# Substitutions in a minibinder against a Streptomyces restriction endonuclease

## The starting interface

The starting design was an 80-residue minibinder with two main helices: SPYAGWTPEEKEEERAVLEDMKKQSIFYKALLESILEQLQDDMRRGTARPETPEVIELIKDVIAILKRIIEKAEELIREL

Its target was a Streptomyces restriction endonuclease, or possibly one domain of it: MAKARYDVSVGESDWEPLDDSHRLSGPPPEVARALPTTAPLTLPTEYLGWESFEHLVAAVVREVEGAFEARVFGRRGQKQQGIDVVGFFNGEKARVYQAKDYKKYTAANLEKAVKEFTTGSRPFESEHLIVMTTADISDTEIDNKLHALRKANPQLTIELCGRHQLSDKLASHSRIVTRFFGSETARTFCRVLEQPSITTETVAIASDAMVRGPVEHLGLQEDLEAARRLRKDQPAQAA

The predicted pose of the binder on its target:
């Protein structure tokens, strides 16, 4: 019978060392391929299967967050259960990372995760919960719930990392992006975000690619020209 | 309706285009908002490059355009 992750009966030995020999430290079983695009601005995390996403979370904890030691709980024959990773950092209480490979992550999911964390027992001293998901979390309901949960639990640091937040964390980690999304994705994604400087030219090029098609399809040229007139009333240079 | 006289098949094809466009634009808007927050944080910390204020304003302009794209796509989807 699988133990609940925060049950008082779960001891330190139930959290497996996430060292080089752990299955999650190895290559993912599948590499998520993006559809052919000219310049992906975020990573296609929705293409990761649940097992590959667990490998990604493990890699983020060890290689991006910089934990000097980590341990893993979960996946003892259970379906739809994510793993938990506890990361240890010098001079800090441990951080707990939850991997949630959900098509849609909801405010109710977040509330449940925080409630389980606050009411449960852990063999590690931790007041920092990070939920990582493949889903997009730009929903107003999620934002409101996160603010309410932070207010109700001032002793905790609560973070929620969806597709965009994960993309931000990985922007300078081309080897990890290659491992999980392939070299084509890494070359195009990391180049945009790893450029030595973000300039008006690089943003304009990327942004034009984002908006040109939709503007033409929807007939919004007049709106774009109105925005350009407003920018011209604030000249970028004195002649 | 801008779709008066369209066949059901034409409407369903356009609905798919508009839904994909909306999803993609929401995606890009969130990415730019993340970059904007980082650049604004750089300004607060005093580590921003000289170009950063201008880049911030450009990003804000593009976010506004993406918002208009999303709103118009949603409007047209309702009219299908």
């Amino acid at each position: 019978m699988a133990k609940a992750r925060y049950d008082v009966s779960v001891g330190e030995s139930d959290w497996e060392p996430l060292d080089d020999s752990h299955r999650l430290s190895g290559p993912p079983p599948e590499v998520a391929r993006a559809l052919p695009t000219t310049a992906p601005l975020t990573l296609p995390t929705e293409y990761l299967g649940w097992e590959s996403f667990e490998h990604l979370v493990a890699a983020v904890v060890r290689e991006v967050e910089g934990a000097f030691e980590a341990r893993v709980f979960g996946r003892r024959g259970q379906k739809q259960q994510g793993i938990d990773v506890v990361g240890f950092f010098n001079g800090e209480k441990a951080r707990v990372y939850q991997a949630k490979d959900y098509k849609k992550y909801t405010a109710a999911n977040l509330e449940k995760a925080v409630k389980e964390f606050t009411t449960g027992s852990r063999p590690f001293e931790s007041e920092h919960l990070i939920v990582m998901t493949t889903a997009d979390i730009s929903d107003t309901e999620i934002d409101n719930k996160l603010h309410a949960l932070r207010k109700a639990n001032p002793q905790l640091t609560i973070e929620l990392c969806g597709r965009h937040q994960l993309s931000d964390k990985l922007a300078s980690h081309s080897r990890i992006v290659t491992r999980f999304f392939g070299s084509e994705t890494a070359r195009t994604f990391c180049r945009v975000l790893e450029q030595p400087s973000i300039t008006t030219e690089t943003v304009a090029i990327a942004s034009d690619a984002m908006v040109r098609g939709p503007v033409e399809h929807l007939g919004l040229q007049e709106d774009l020209e109105a925005a350009r007139r407003l920018r011209k009333d604030q000249p970028a240079q004195a002649a | 309706s801008p779709y008066a006289g369209w066949t059901p098949e034409e409407k369903e094809e356009e609905r798919a285009v508009l839904e994909d466009m909306k999803k993609q634009s929401i995606f890009y808007k969130a990415l730019l908002e993340s970059i904007l927050e980082q650049l604004q944080d750089d300004m607060r910390r005093g580590t921003a490059r000289p170009e950063t204020p201008e880049v911030i304003e450009l990003i804000k302009d593009v976010i506004a355009i993406l918002k208009r794209i999303i709103e118009k796509a949603e409007e047209l989807i309702r009219e299908l």

Binder helix 2 ran along the target from Thr199 to Leu224, presenting mostly aliphatic side chains. Helix 1 reached from target His217 past Met210 to Leu41 and Thr42, and the connecting loop met target Ser197. All structures and binding effects were computed predictions, not measurements. Each variant was built from and compared with the reference, the best design up to that point.

## The two helices and the connecting loop

The first variant changed leucine 31 to alanine and isoleucine 69 to leucine. Leu31 had contacted target Leu41 and Thr42, and Ile69 target Val211, Pro214, Val215 and Leu218. Predicted binding was reduced. The binder shifted, Ala31 made no stable contact, and Leu69 exchanged target Leu218 for Leu220. Poorer hydrophobic packing at either site could have been responsible.

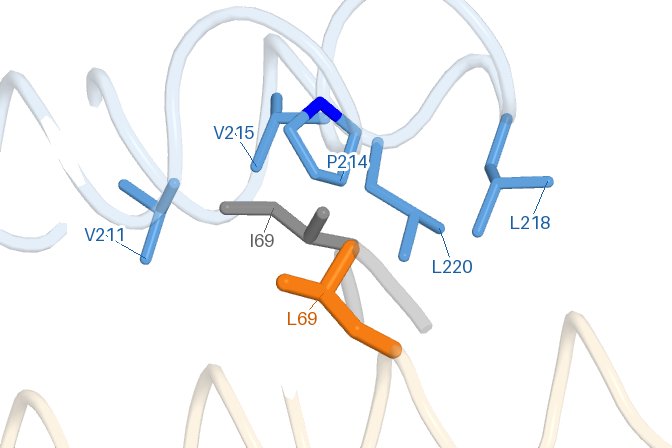
Isoleucine 69 to leucine near target Val211, Leu218 and Leu220, with the old side chain gray, the new one orange and target residues blue. Throughout, dashed lines are the polar contacts of just the one model drawn; a bond that most other predictions lack is treated as absent in the text.

Isoleucine 65 to methionine and leucine 66 to phenylalanine altered neighbors resting on target Val211, with Ile65 also reaching target Leu224. The pair was predicted to weaken binding. Met65 traded Leu224 for target Asp223 and Ala227, while Phe66 gained target Met210 and binder Leu32 lost it. The longer side chains may have pushed the binder into its altered position.

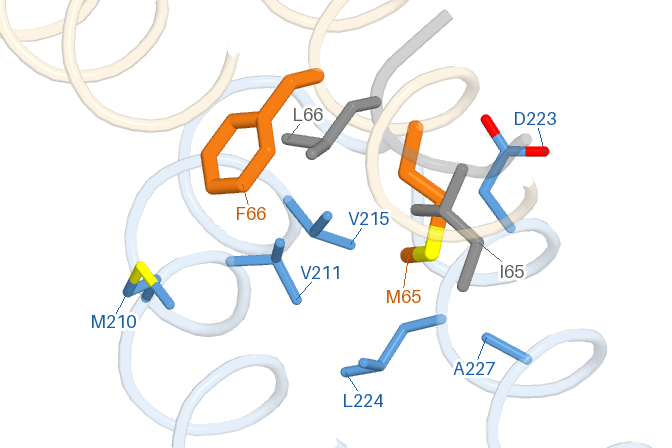
Isoleucine 65 to methionine and leucine 66 to phenylalanine near target Met210, Val211 and Leu224.

Isoleucine 26 to valine was paired with arginine 49 to tyrosine. Ile26 had grazed target Asp136, and Arg49 had hydrogen-bonded to target Ser197. Predicted binding was essentially unchanged, and the reference was retained. In a shifted complex, Val26 had no lasting partner and Tyr49 only brushed target Gln195, suggesting that the loop's hydrogen bond contributed little.

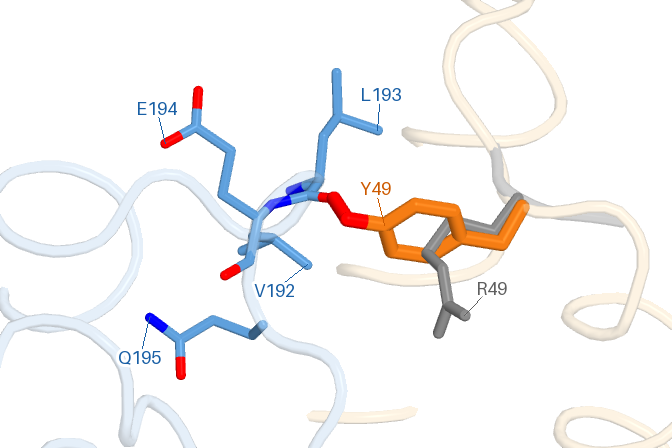
Arginine 49 to tyrosine near target Gln195, with the old binder superposed on the new pose.

Valine 55 to isoleucine and alanine 73 to phenylalanine enlarged residues far apart on helix 2. Val55 had sat against target Thr199 and Thr200, and Ala73 just reached target Leu218. This variant was predicted to bind more weakly. Ile55 met target Ile198 and Thr199. Phe73 took over target Pro214 and Leu218 from binder Met21, so the added bulk may have merely displaced existing packing.

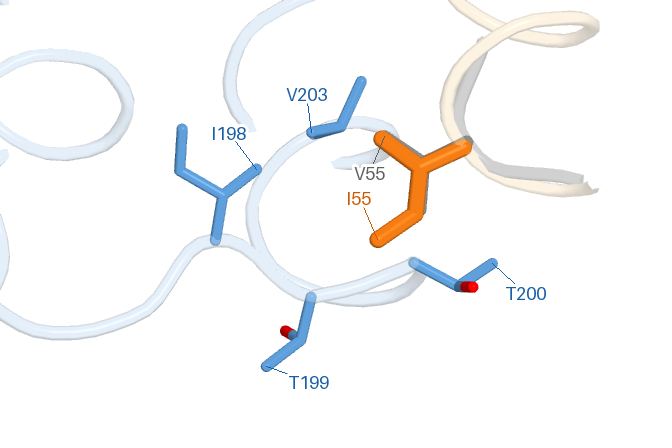
Valine 55 to isoleucine near target Ile198 to Thr200, with the old binder superposed on the new pose.

Valine 55 to serine, alone at the same threonine pair, was predicted to be deleterious. The binder moved and Ser55 hydrogen-bonded to target Thr200, which apparently did not repay the loss of valine's nonpolar contact.

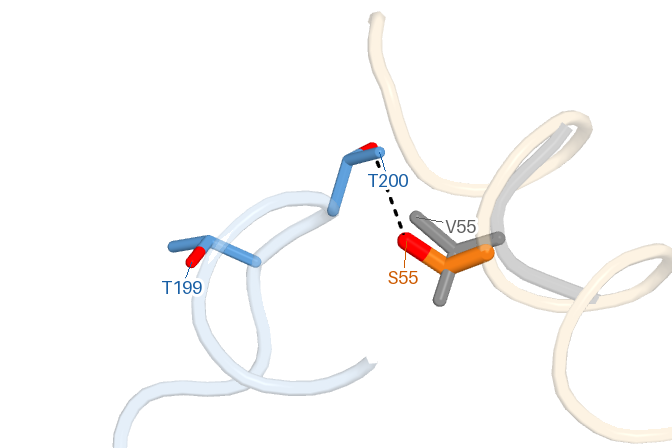
Valine 55 to serine near target Thr199 and Thr200, with the old binder superposed on the new pose.

Methionine 21 to phenylalanine, facing target Pro214, His217 and Leu218, was combined with valine 55 to histidine, facing the threonines. The combination was predicted to destabilize the complex severely. The binder could not be placed reliably, so crowding by either ring remained conjecture.

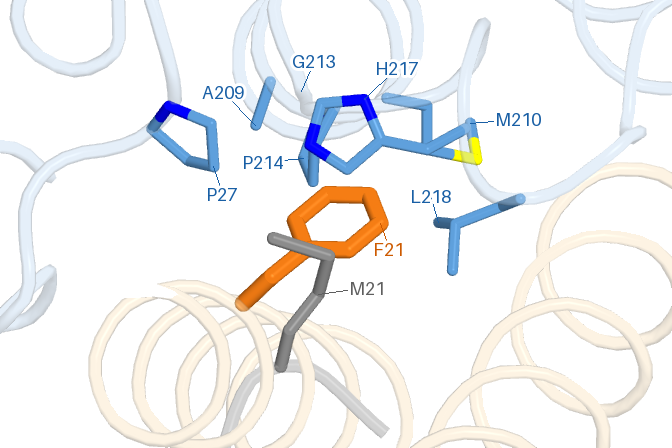
Methionine 21 to phenylalanine near target Pro214, His217 and Leu218.

Phenylalanine 27 to leucine removed a helix 1 ring that had lain against target Thr42 and Arg163. Predicted binding was improved, and this variant became the reference. Leu27 had no stable contact itself, but the binder resettled, with Tyr28 hydrogen-bonding to target Ser207 and binder Leu32 leaving target Met210. The smaller side chain probably helped by permitting this arrangement.

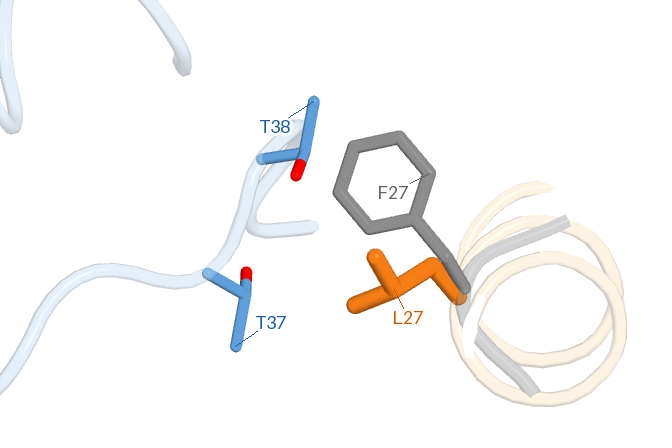
Phenylalanine 27 to leucine near target Thr37 and Thr38, with the old binder superposed on the new pose.

## Around target Thr199 and His217

With Leu27 carried forward, leucine 32 to glutamate was paired with glutamate 51 to proline. Leu32 now lacked a consistent partner, while Glu51 touched target Thr199. Predicted binding was sharply reduced, and no dependable binding mode emerged. A charge at a hydrophobic position, or proline's restricted backbone, may have disturbed the binder's fold.

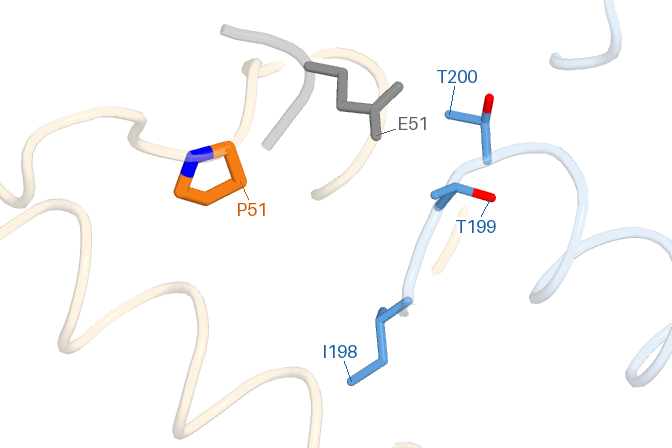
Glutamate 51 to proline near target Thr199, with the variant superposed on the earlier pose.

Valine 17 to asparagine and valine 55 to histidine changed a marginal contact with target His217 and the packing against target Thr199 and Thr200. They were predicted to be strongly deleterious. Placement was again uncertain. Both His55 variants behaved this way, which cast suspicion on histidine, although it was never tested alone.

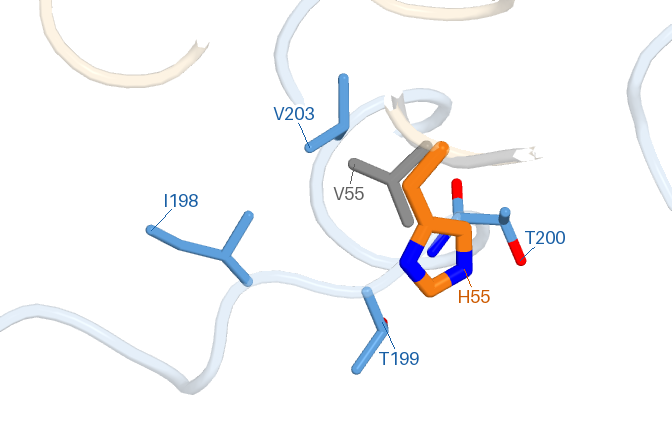
Valine 55 to histidine near target Thr199 and Thr200, with the variant superposed on the earlier pose.

Glutamate 14 to serine replaced a hydrogen-bond partner of target His217, alongside valine 55 to threonine at the threonine pair. The variant was predicted to bind more weakly. Ser14 lost contact, whereas Thr55 hydrogen-bonded to target Thr200 but left Thr199. Either loss might have outweighed the new polar contacts.

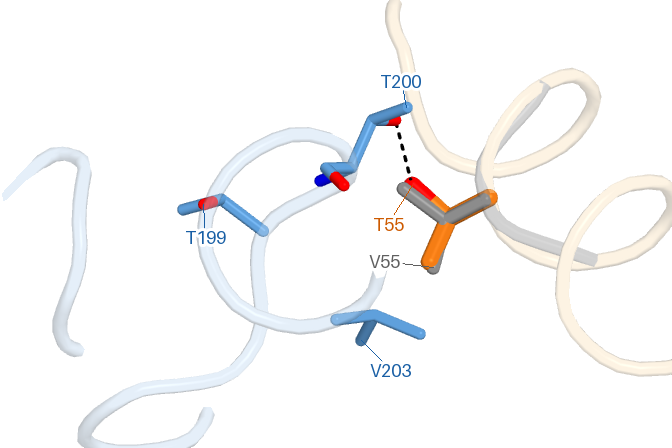
Valine 55 to threonine near target Thr199 and Thr200, with the old binder superposed on the new pose.

## Along helix 1 and the neighboring helix 2 face

Leucine 31 to isoleucine affected a residue with no persistent target contact in this reference. It was predicted to weaken binding. Ile31 made none either, but the binder shifted and its Tyr28 lost target Ser207. Branching closer to the backbone may have changed how the helix sat.

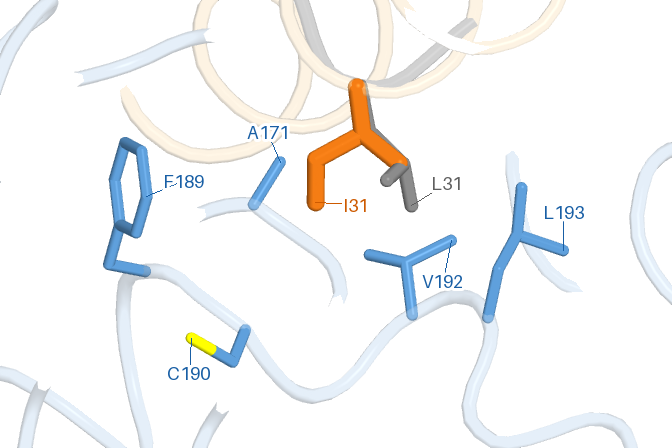
Leucine 31 to isoleucine near target Phe189 and Val192, with the old binder superposed on the new pose.

Serine 34 to glutamine and glutamate 79 to methionine likewise replaced residues without stable target contacts. This variant was predicted to bind much more tightly and became the reference, carrying both forward. Gln34 lay against target Leu41 and hydrogen-bonded to the backbone and side chain of target Thr42. In the shifted complex, binder Ile26 and Leu27 reached target Tyr47, and Leu27 also target Pro44. Met79 remained unengaged, so glutamine's long reach and amide group offered the likelier explanation, though neither substitution was isolated.

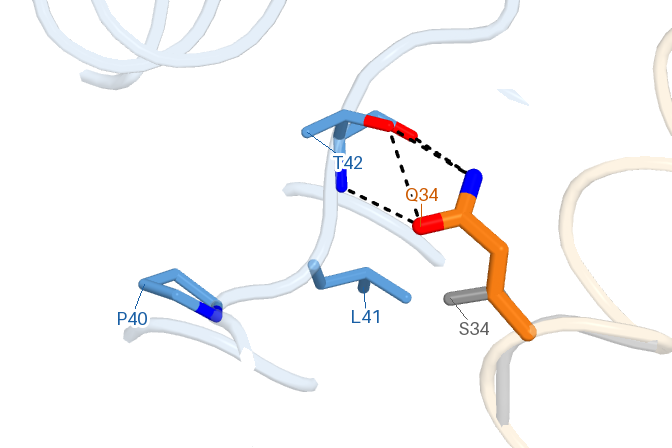
Serine 34 to glutamine near target Leu41 and Thr42, with the old binder superposed on the new pose.

Glutamate 14 to glutamine and valine 17 to alanine altered a hydrogen bond and a packing contact with target His217. Predicted binding was reduced. Gln14 only skimmed the histidine and Ala17 fell short, suggesting that engagement of this ring mattered.

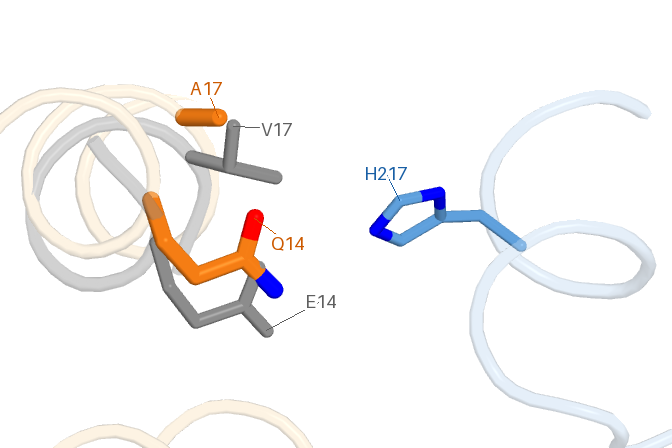
Glutamate 14 to glutamine and valine 17 to alanine beside target His217.

Arginine 45 to glutamine shortened a side chain that had brushed target Arg33 and Leu35 to Thr38. It was predicted to be neutral and was not retained. Gln45 lost these glancing contacts, which were presumably dispensable.

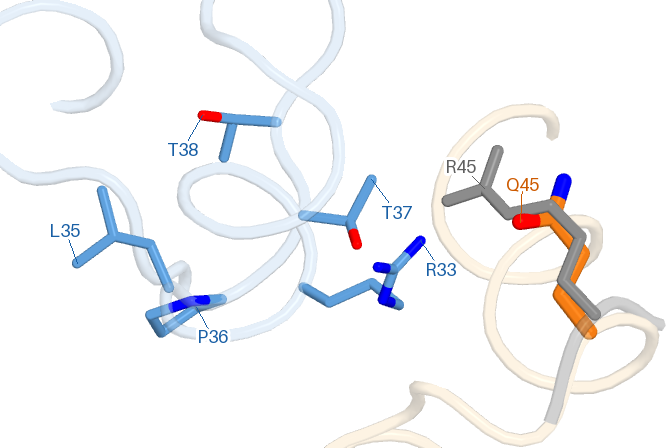
Arginine 45 to glutamine near target Arg33 and Leu35 to Thr38.

Glutamate 14 to arginine, at target His217, was combined with leucine 66 to methionine, at target Val211. They were predicted to destabilize the complex greatly. Arg14 lost the hydrogen bond, and Met66 moved to target Met210. Despite some gains elsewhere, the salt bridge from binder Asp61 to target Arg231 also disappeared. Charge reversal, repacking or both could have been responsible.

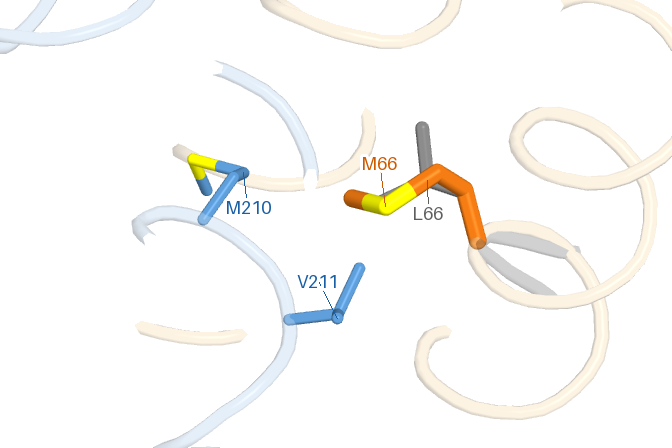
Leucine 66 to methionine near target Met210 and Val211.

Tyrosine 28 to leucine replaced a ring lying among target Glu184, Thr185, Ala206 and Met210, with hydrogen bonds to target Thr188 and Ser207. Predicted binding was greatly reduced. Leu28 kept Glu184 and Met210 and formed a backbone hydrogen bond to Thr185, but lost the other partners. Spanning this site probably required tyrosine's length and hydroxyl.

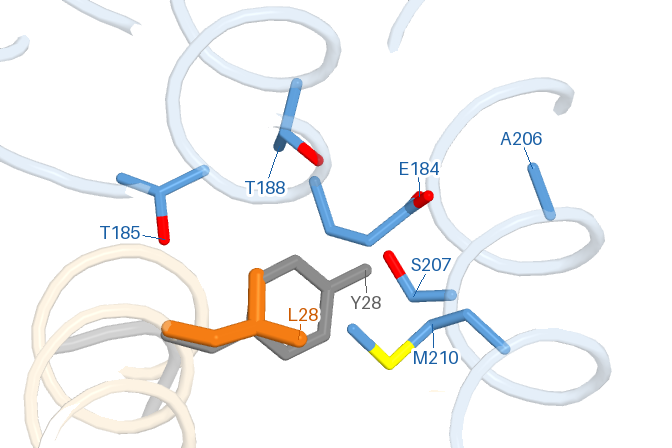
Tyrosine 28 to leucine among target Glu184, Thr188, Ser207 and Met210.

Aspartate 42 to leucine, at a position with no regular target partner, was predicted to be strongly deleterious. Leu42 had none either, although binder Tyr28 and Leu31 both lost target Thr185. The contacts did not explain so large an effect.

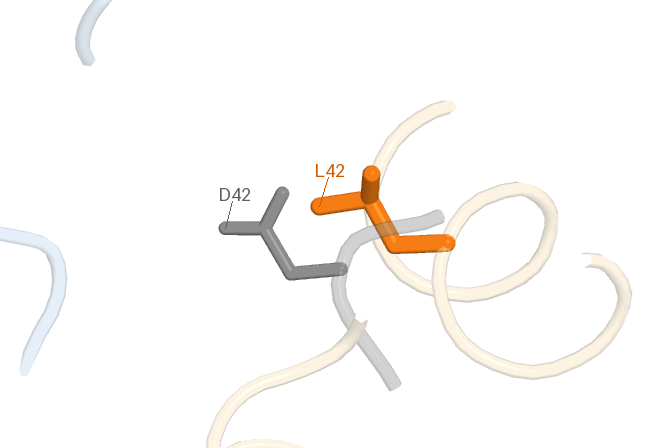
Aspartate 42 to leucine, with no target residue close enough to draw.

Isoleucine 35 to leucine was paired with lysine 72 to asparagine. Ile35 had bridged target Leu41 and Ile198, and Lys72 had rested on target Leu218. The pair was predicted to weaken binding. Leu35 kept only Ile198, and Asn72 scarcely reached target Leu218 and Leu220, consistent with thinner nonpolar packing at both sites.

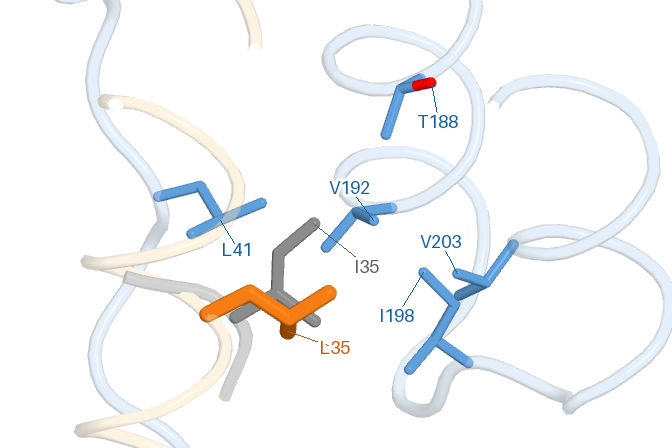
Isoleucine 35 to leucine near target Leu41 and Ile198.

## The interface as a whole

The best design carried phenylalanine 27 to leucine, serine 34 to glutamine and glutamate 79 to methionine: SPYAGWTPEEKEEERAVLEDMKKQSILYKALLEQILEQLQDDMRRGTARPETPEVIELIKDVIAILKRIIEKAEELIRML

It was predicted to bind much more tightly than the starting design, with a confidently modelled interface.

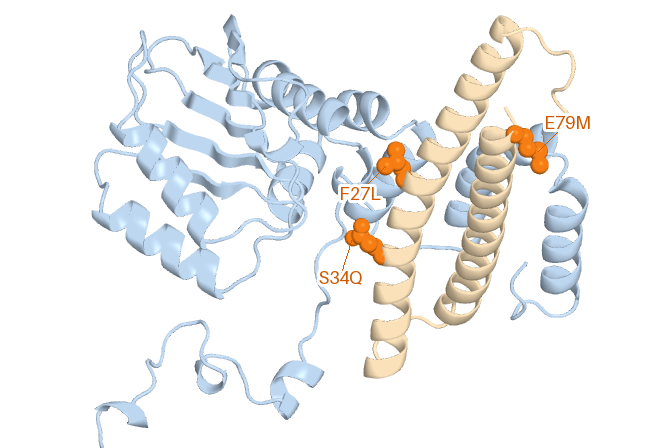
The final complex, with the target pale blue, the binder pale orange and side chains differing from the start as orange spheres.

On binder helix 1, the predictions favored tyrosine at 28 between target Thr188 and Ser207, flanked by leucines at 27 and 31 on largely hydrophobic surface. Paired substitutions also pointed to a long amide at 34 for target Thr42, isoleucine at 35, and an acid at 14 with nonpolar residues at 17 and 21 around target His217. On helix 2, they favored valine at 55 and, less directly, the original aliphatic residues at 65, 66 and 69 around target Val211. Binder Asp61 and Arg68, never varied, formed modelled salt bridges with target Arg231 and Asp223.

The predictions disfavored polar residues at 55, even when they added hydrogen bonds, as well as leucine at 28 or 42 and variants with added aromatic bulk at 21, 66 or 73. The arginines at 45 and 49 appeared replaceable.